The target is a BON domain-containing protein from Streptomycetaceae, and its sequence is MADETGRLAGIVSRSDLLKPFLRRDSAIRDEIAHDVLVGTMRLAPDAISVSVAEGVVNLTGHVDERADIPVIVRLCRWVDGVVALHESINYTYDNLALDVEQPR
The binder is a 66-residue minibinder, and its starting sequence is MSEEEFRRLLYKTIAEEPFKPKRAVRIMRRIAERYARENPGDKRRAWRIFKEYLPIFIRIAEALAS
Every structure and every binding effect described here is computed; none of it has been measured.

The first trial makes two swaps on helix 2 of the binder, V25M + R29F. V25 only grazes the target's T40, L75 and W78. R29 does much more: it forms a salt bridge with the target's D35, hydrogen-bonds to the backbone of D35 and to T40, and lies against G39. Our calculations indicate that V25M + R29F strongly disfavors complex formation with the target, so neither swap is kept. The model no longer places the binder reliably, so there are no new contacts to read. A likely factor is that phenylalanine has no charge to offer D35, though the two swaps can't be separated here.

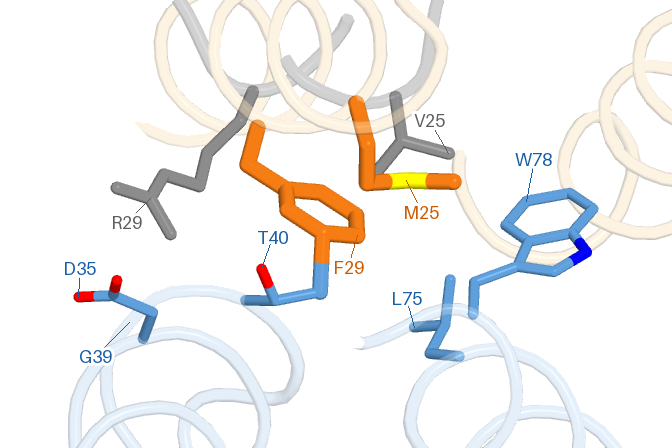
Close-up of V25M + R29F near the target's D35, G39, T40, L75 and W78, with the old side chains in gray, the new ones in orange and the target's residues in blue. Here and below, any dashes link polar atoms that lie close in one sampled model; some don't hold up in repeat predictions, and the text doesn't count them.

The second trial starts again from the starting design and combines K22R, W47Y and K51Y. K22, on helix 2, packs against the target's W78 and forms a salt bridge with D80. On helix 3, W47 packs on the target's R42, while K51 pairs with D68 and hydrogen-bonds to the backbone of M41. Versus the working design, K22R + W47Y + K51Y is predicted to bind worse, and all three are dropped. The binder shifts on the target. R22 now pairs with E31 and D35, the binder's R26 also reaches D35 and T40, and R29 loses its contacts with D35 and G39. Y47 has only a slight contact with E65 and N95, while Y51 packs on A67 and D68 and hydrogen-bonds to D68. My inference is that tyrosine, being neutral, can't replace the charge pairing K51 had with D68.

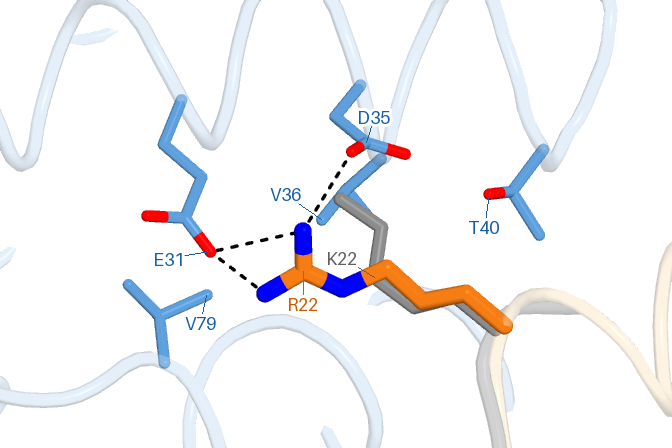
Close-up of K22R with the old binder laid onto the new pose, showing the target's E31, D35, V36, T40 and V79.

The third trial, still on the starting design, is K22Y + R29A. You have met both old residues: K22 sits on W78 and pairs with D80, and R29 holds D35, G39 and T40. Try a guess before reading on. Here's my read on K22Y + R29A: probably a large loss in predicted affinity, so the working design stays as it was. Again the model gives no trustworthy placement. Both swaps remove a positive charge that sat beside an acidic residue of the target, which probably hurts, but the trial doesn't say which removal matters more.

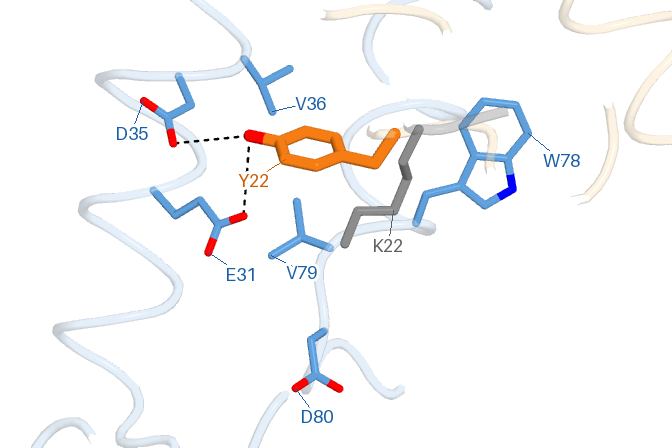
Close-up of K22Y near the target's E31, D35, V36, W78, V79 and D80.

The fourth trial moves away from the interface with R7E + F19G. R7 is on helix 1 and F19 is in a loop, and neither has a steady contact with the target. R7E + F19G on the target: probable improvement, by prediction, and both swaps are carried forward into the working design. The new residues don't touch the target either, so the contacts don't explain the gain. An effect on the binder's own fold is possible, but that is a guess.

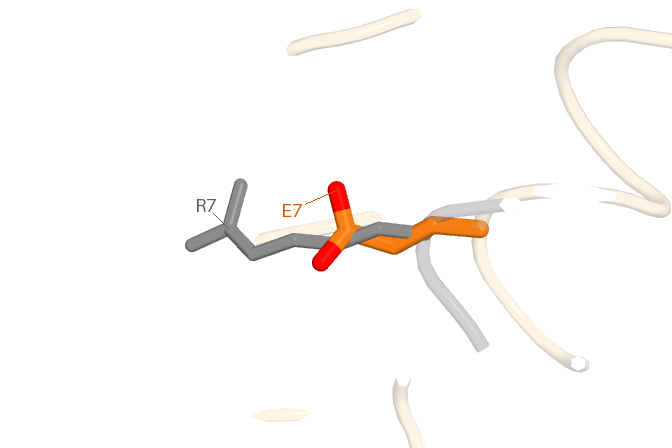
Close-up of R7E, with no target residue close enough to be drawn.

The fifth trial returns to helix 3 with I58V + R59E. In the working design I58 packs on the target's V71 and R74, and R59 lightly brushes V100 and Q102. Here I58V + R59E lowers predicted binding, and neither swap is kept. V58 now packs on R74 and W78, so it still has a nonpolar role, while E59 has no steady contact. The loss of R59's light contact may contribute, but the pair is not separated in this trial.

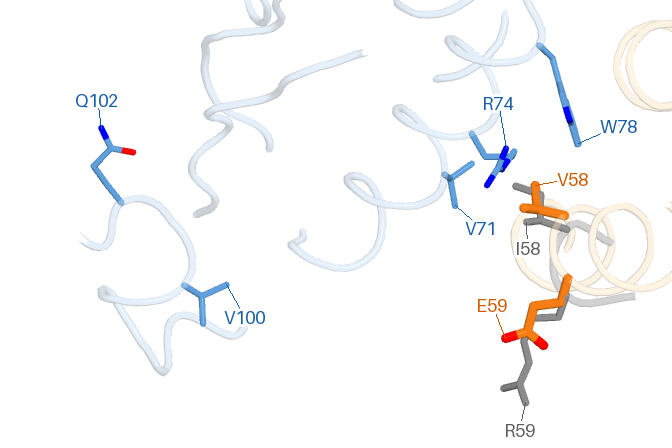
Close-up of I58V + R59E near the target's V71, R74, W78, V100 and Q102.

The sixth trial makes three swaps at contact positions, R29F + F50D + I58A. R29 has its familiar grip on D35, G39 and T40, F50 on helix 3 packs on the target's T40, and I58 packs on V71 and R74. Our calculations indicate that R29F + F50D + I58A strongly disfavors complex formation with the target, and all three are dropped. The model can't settle on a placement, so no new contacts can be described. The swaps together remove a charge and two bulky nonpolar side chains from the interface, which is a plausible reason for the collapse, with no single one to blame.

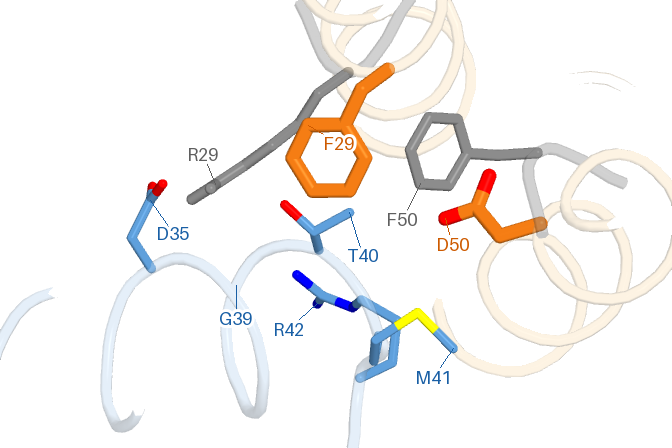
Close-up of R29F + F50D, with the variant laid onto the earlier design's pose, near the target's D35, G39, T40, M41 and R42.

The seventh trial is K22E + R59F + E62D. K22 packs on W78 and pairs with D80, R59 brushes V100 and Q102, and E62 on helix 3 packs on the target's R74 and forms a salt bridge with it. Versus the working design, K22E + R59F + E62D is predicted to bind far worse, and nothing is kept. D62 keeps both of E62's contacts with R74, and F59 touches nothing steadily. E22 only grazes W78. The likeliest culprit is K22E, because it sets a negative charge near D80, which is also negative.

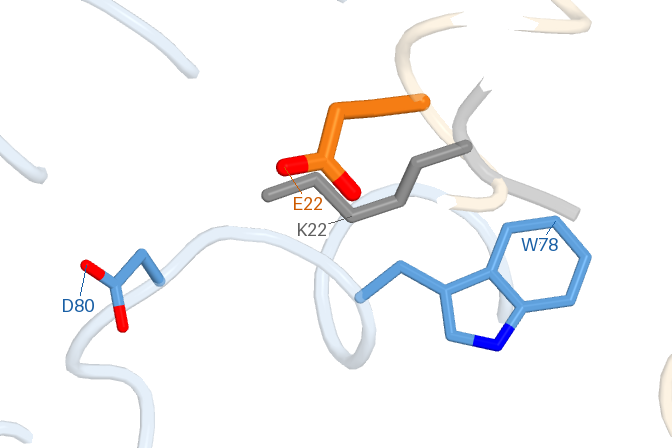
Close-up of K22E near the target's W78 and D80.

The eighth trial, F50H + I58V + R59E, is the fifth trial with one extra swap, and it starts from the same working design. F50 packs on T40, I58 on V71 and R74, and R59 lightly meets V100 and Q102. Here's my read on F50H + I58V + R59E: probably a large loss in predicted affinity, so the working design is unchanged. The binder is no longer placed with confidence. Since the fifth trial was worse by a smaller margin, F50H seems to add to the damage in this setting, perhaps because histidine is more polar than phenylalanine.

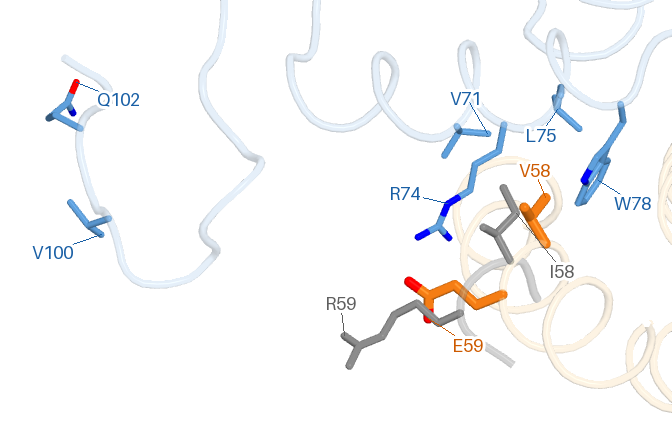
Close-up of I58V + R59E near the target's V71, R74, L75, W78, V100 and Q102.

The ninth trial stays on helix 3 with L54Q + P55V + I58V. L54 and P55 both pack on the target's V71, and I58 covers V71 and R74. L54Q + P55V + I58V on the target: probable severe impairment, by prediction, and all three are dropped. The binder shifts. Q54 makes only slight contact with M41, D68 and V71, V55 moves onto L96, and V58 packs on P70, V71 and R74. On helix 2, K22 trades W78 and D80 for D35. A reasonable inference is that polar glutamine is a poor partner for nonpolar V71, though the three swaps came together.

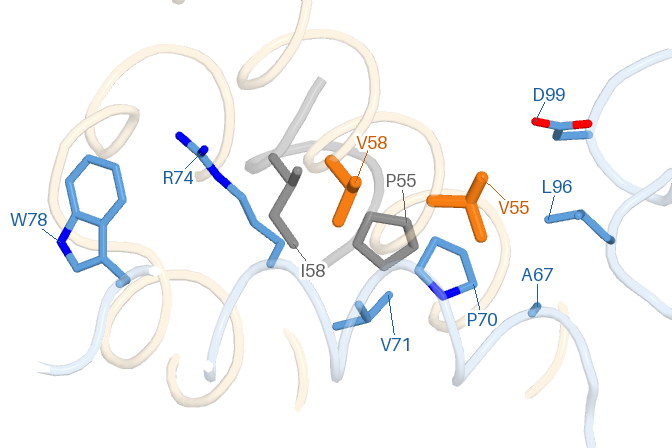
Close-up of P55V + I58V near the target's A67, P70, V71, R74, W78, L96 and D99.

The tenth trial, K20S + Y35F, again concerns residues without steady target contact. K20 is in a loop and Y35 is on helix 2. Here K20S + Y35F lowers predicted binding, and neither swap is kept. S20 and F35 don't touch the target either, so the contacts offer no explanation. It is a useful reminder that a position away from the interface is not automatically free to change.

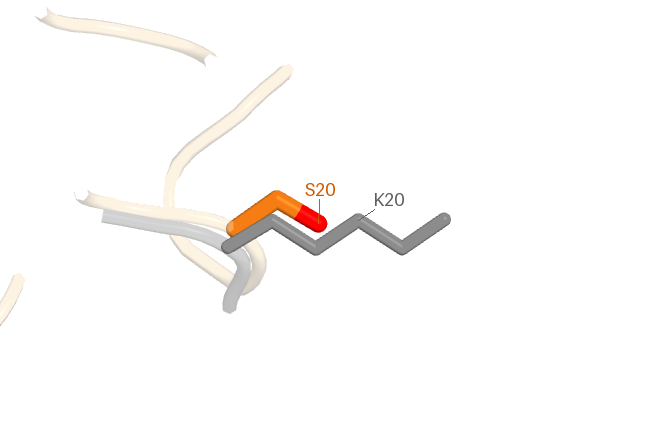
Close-up of K20S, with no target residue close enough to be drawn.

The eleventh trial is A15V + A24G + I58V. A15 on helix 1 and A24 on helix 2 have no steady target contact, and I58 packs on V71 and R74. I58V has already appeared in three losing sets, so what would you expect? Our calculations indicate that A15V + A24G + I58V favors complex formation with the target, and all three join the working design. V58 packs on R74 and W78, the binder's F57 loses its packing on W78, and V15 and G24 stay clear of the target. Valine is smaller than isoleucine but still nonpolar, which probably lets it serve here, but the gain can't be credited to any one swap.

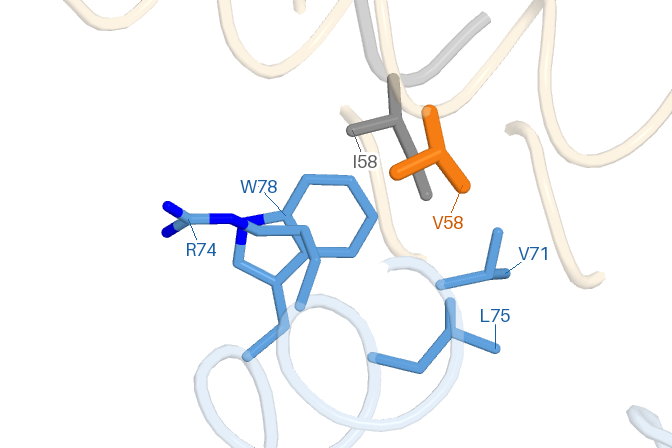
Close-up of I58V near the target's V71, R74, L75 and W78.

The twelfth trial is P21A + K22R, on neighboring residues of helix 2. P21 packs on the target's W78, and K22 packs there too while pairing with D80. Versus the working design, P21A + K22R is predicted to bind far worse, and both are dropped. Yet the contacts look healthy: A21 and R22 still pack on W78, R22 pairs with both E31 and D80, and V25 gains packing on L75. The only listed loss is K51's packing on R42. These contacts don't account for so large a drop, and keeping the positive charge at 22 was evidently not enough to prevent it.

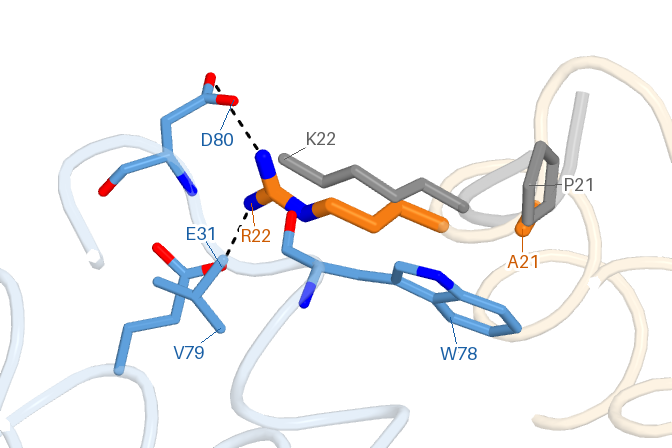
Close-up of P21A + K22R near the target's E31, W78, V79 and D80.

The thirteenth trial is E17Y + P55A. E17 is in a loop with no steady target contact, and P55 on helix 3 packs on V71. Here's my read on E17Y + P55A: probably a gain in predicted affinity, and both swaps are carried forward. Y17 stays off the target, A55 only skims V71, and K51 no longer packs on R42. Contacts with the target shrink, if anything, so they don't explain the gain. One possibility is that alanine suits a helix better than proline does, but E17Y may matter as much or more.

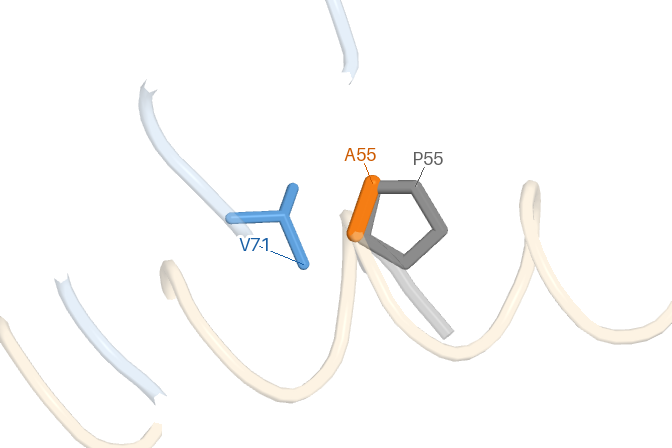
Close-up of P55A near the target's V71.

The fourteenth trial is R8M + F50H + S66Q. R8 on helix 1 and S66 in the loop at the chain's end have no steady target contact, while F50 packs on T40. R8M + F50H + S66Q on the target: probable wash, by prediction, so the working design stays as it was. H50 still packs on T40. K51 gains a salt bridge with E65 and packing on D68 but gives up its hydrogen bond to the backbone of M41. Histidine is also aromatic, which may be why it can stand in for phenylalanine here.

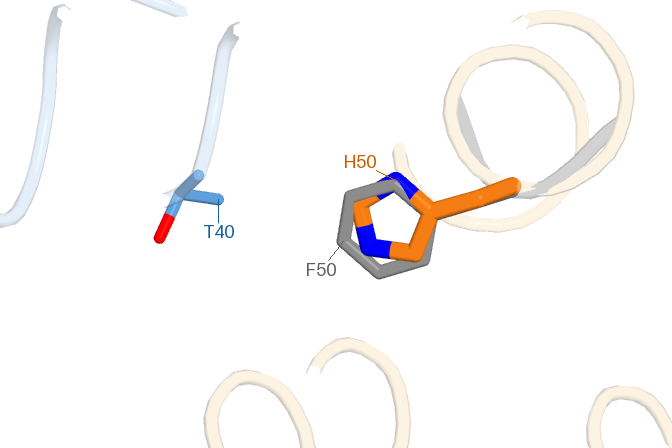
Close-up of F50H near the target's T40.

The fifteenth trial is F50T + A55I + E62Q, all on helix 3. F50 packs on T40, A55 just skims V71, and E62 packs on R74 and pairs with it. Here F50T + A55I + E62Q sharply lowers predicted binding, and none is kept. The pose shifts. T50 touches nothing steadily, I55 packs on V71 while L54 loses its own packing there, and Q62 still packs on R74 but without the salt bridge. Glutamine's lack of charge explains that missing bridge, though not necessarily the whole loss.

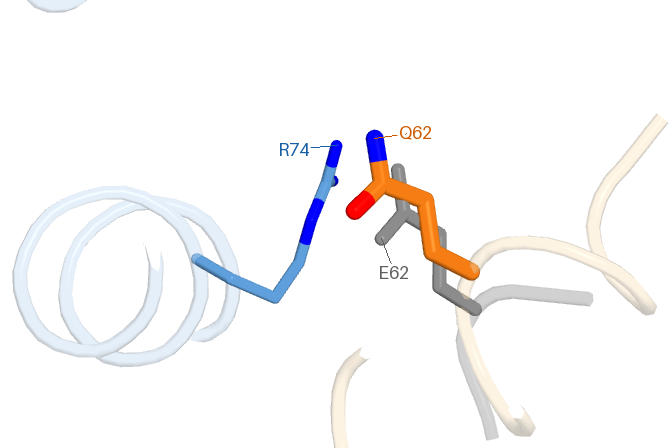
Close-up of E62Q near the target's R74.

The sixteenth trial is Y17E + K43E + F50H. Y17 and K43, the latter on helix 3, have no steady target contact, and F50 packs on T40. Y17E puts back the starting residue at that position. Our calculations indicate that Y17E + K43E + F50H strongly disfavors complex formation with the target, so the working design is unchanged. H50 now hydrogen-bonds to the backbone of T40, L54 gains packing on L75, and K51 loses its hydrogen bond to the backbone of M41. Because F50H sat in a neutral set two trials ago, suspicion falls on the two new acids, but the contacts don't show how they would act.

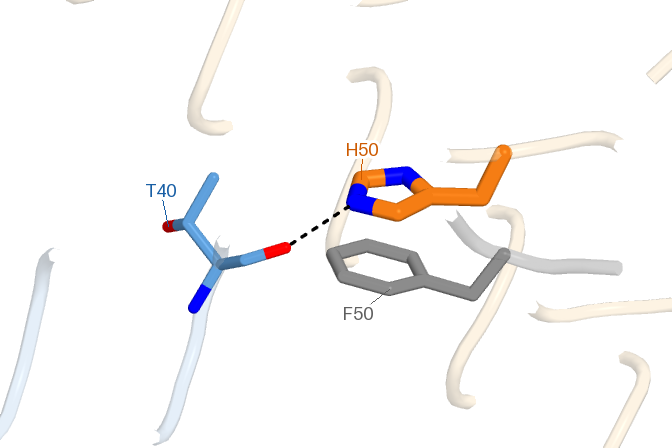
Close-up of F50H near the target's T40.

The seventeenth trial is K51E + L54N. K51 pairs with the target's D68 and hydrogen-bonds to the backbone of M41, and L54 packs on V71. Versus the working design, K51E + L54N is predicted to bind far worse, and both are dropped. No dependable placement remains. The likely reason is charge: glutamate at 51 would face D68 with the same sign, although the polar asparagine at 54 may share the blame.

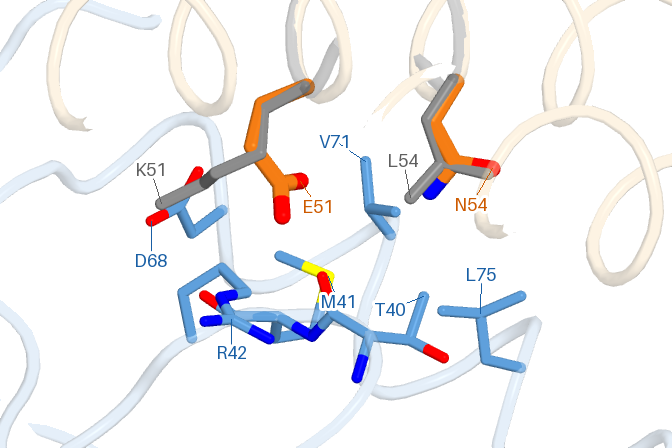
Close-up of K51E + L54N, with the variant laid onto the earlier design's pose, near the target's T40, M41, R42, D68, V71 and L75.

That closes the trials. The overall best is the working design left by the thirteenth trial, carrying R7E, F19G, A15V, A24G, I58V, E17Y and P55A, and it is predicted to bind far better than the start. Its sequence is MSEEEFERLLYKTIVEYPGKPKRGVRIMRRIAERYARENPGDKRRAWRIFKEYLAIFVRIAEALAS

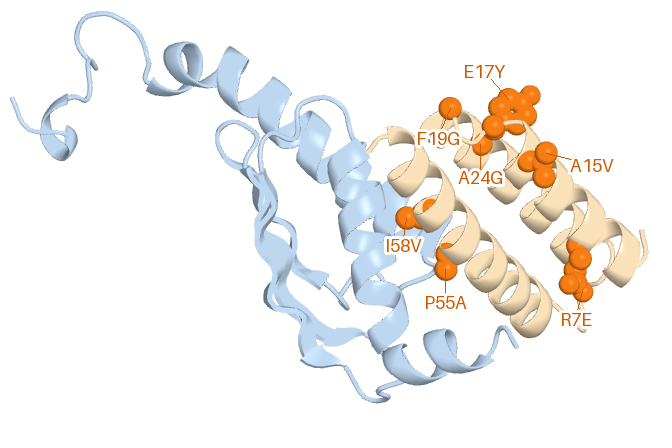
The whole final complex, with the target in pale blue, the binder in pale orange and the side chains that differ from the start as orange spheres.

So what does this target want from a binder? The predictions favor positive charge on the binder where the target is acidic: arginine at 29 for D35, lysine at 22 for D80, and lysine at 51 for D68. Every set that replaced one of these lost ground, including both sets with arginine at 22, though each included other swaps. Acids at 22 and 51 look especially unwise. At 62 the charge reverses, and glutamate suits the target's R74. Aspartate keeps that salt bridge and glutamine does not, but both came in losing sets.

Between these charges, the predictions favor nonpolar side chains: leucine at 54 against V71, valine at 58 against R74 and W78, and proline at 21 and alanine at 61 against W78. Polar swaps at 54 are best avoided. An aromatic at 50 suits T40; phenylalanine is the safer choice, since histidine was neutral in one set and came with large losses in two others. Tryptophan at 47 packs on R42, and its one replacement, tyrosine, came in a losing set. At 55, small alanine came with a gain, while valine and isoleucine came with losses. Finally, swaps that never touch the target accompanied both gains and losses, so the rest of the binder deserves the same care as its interface.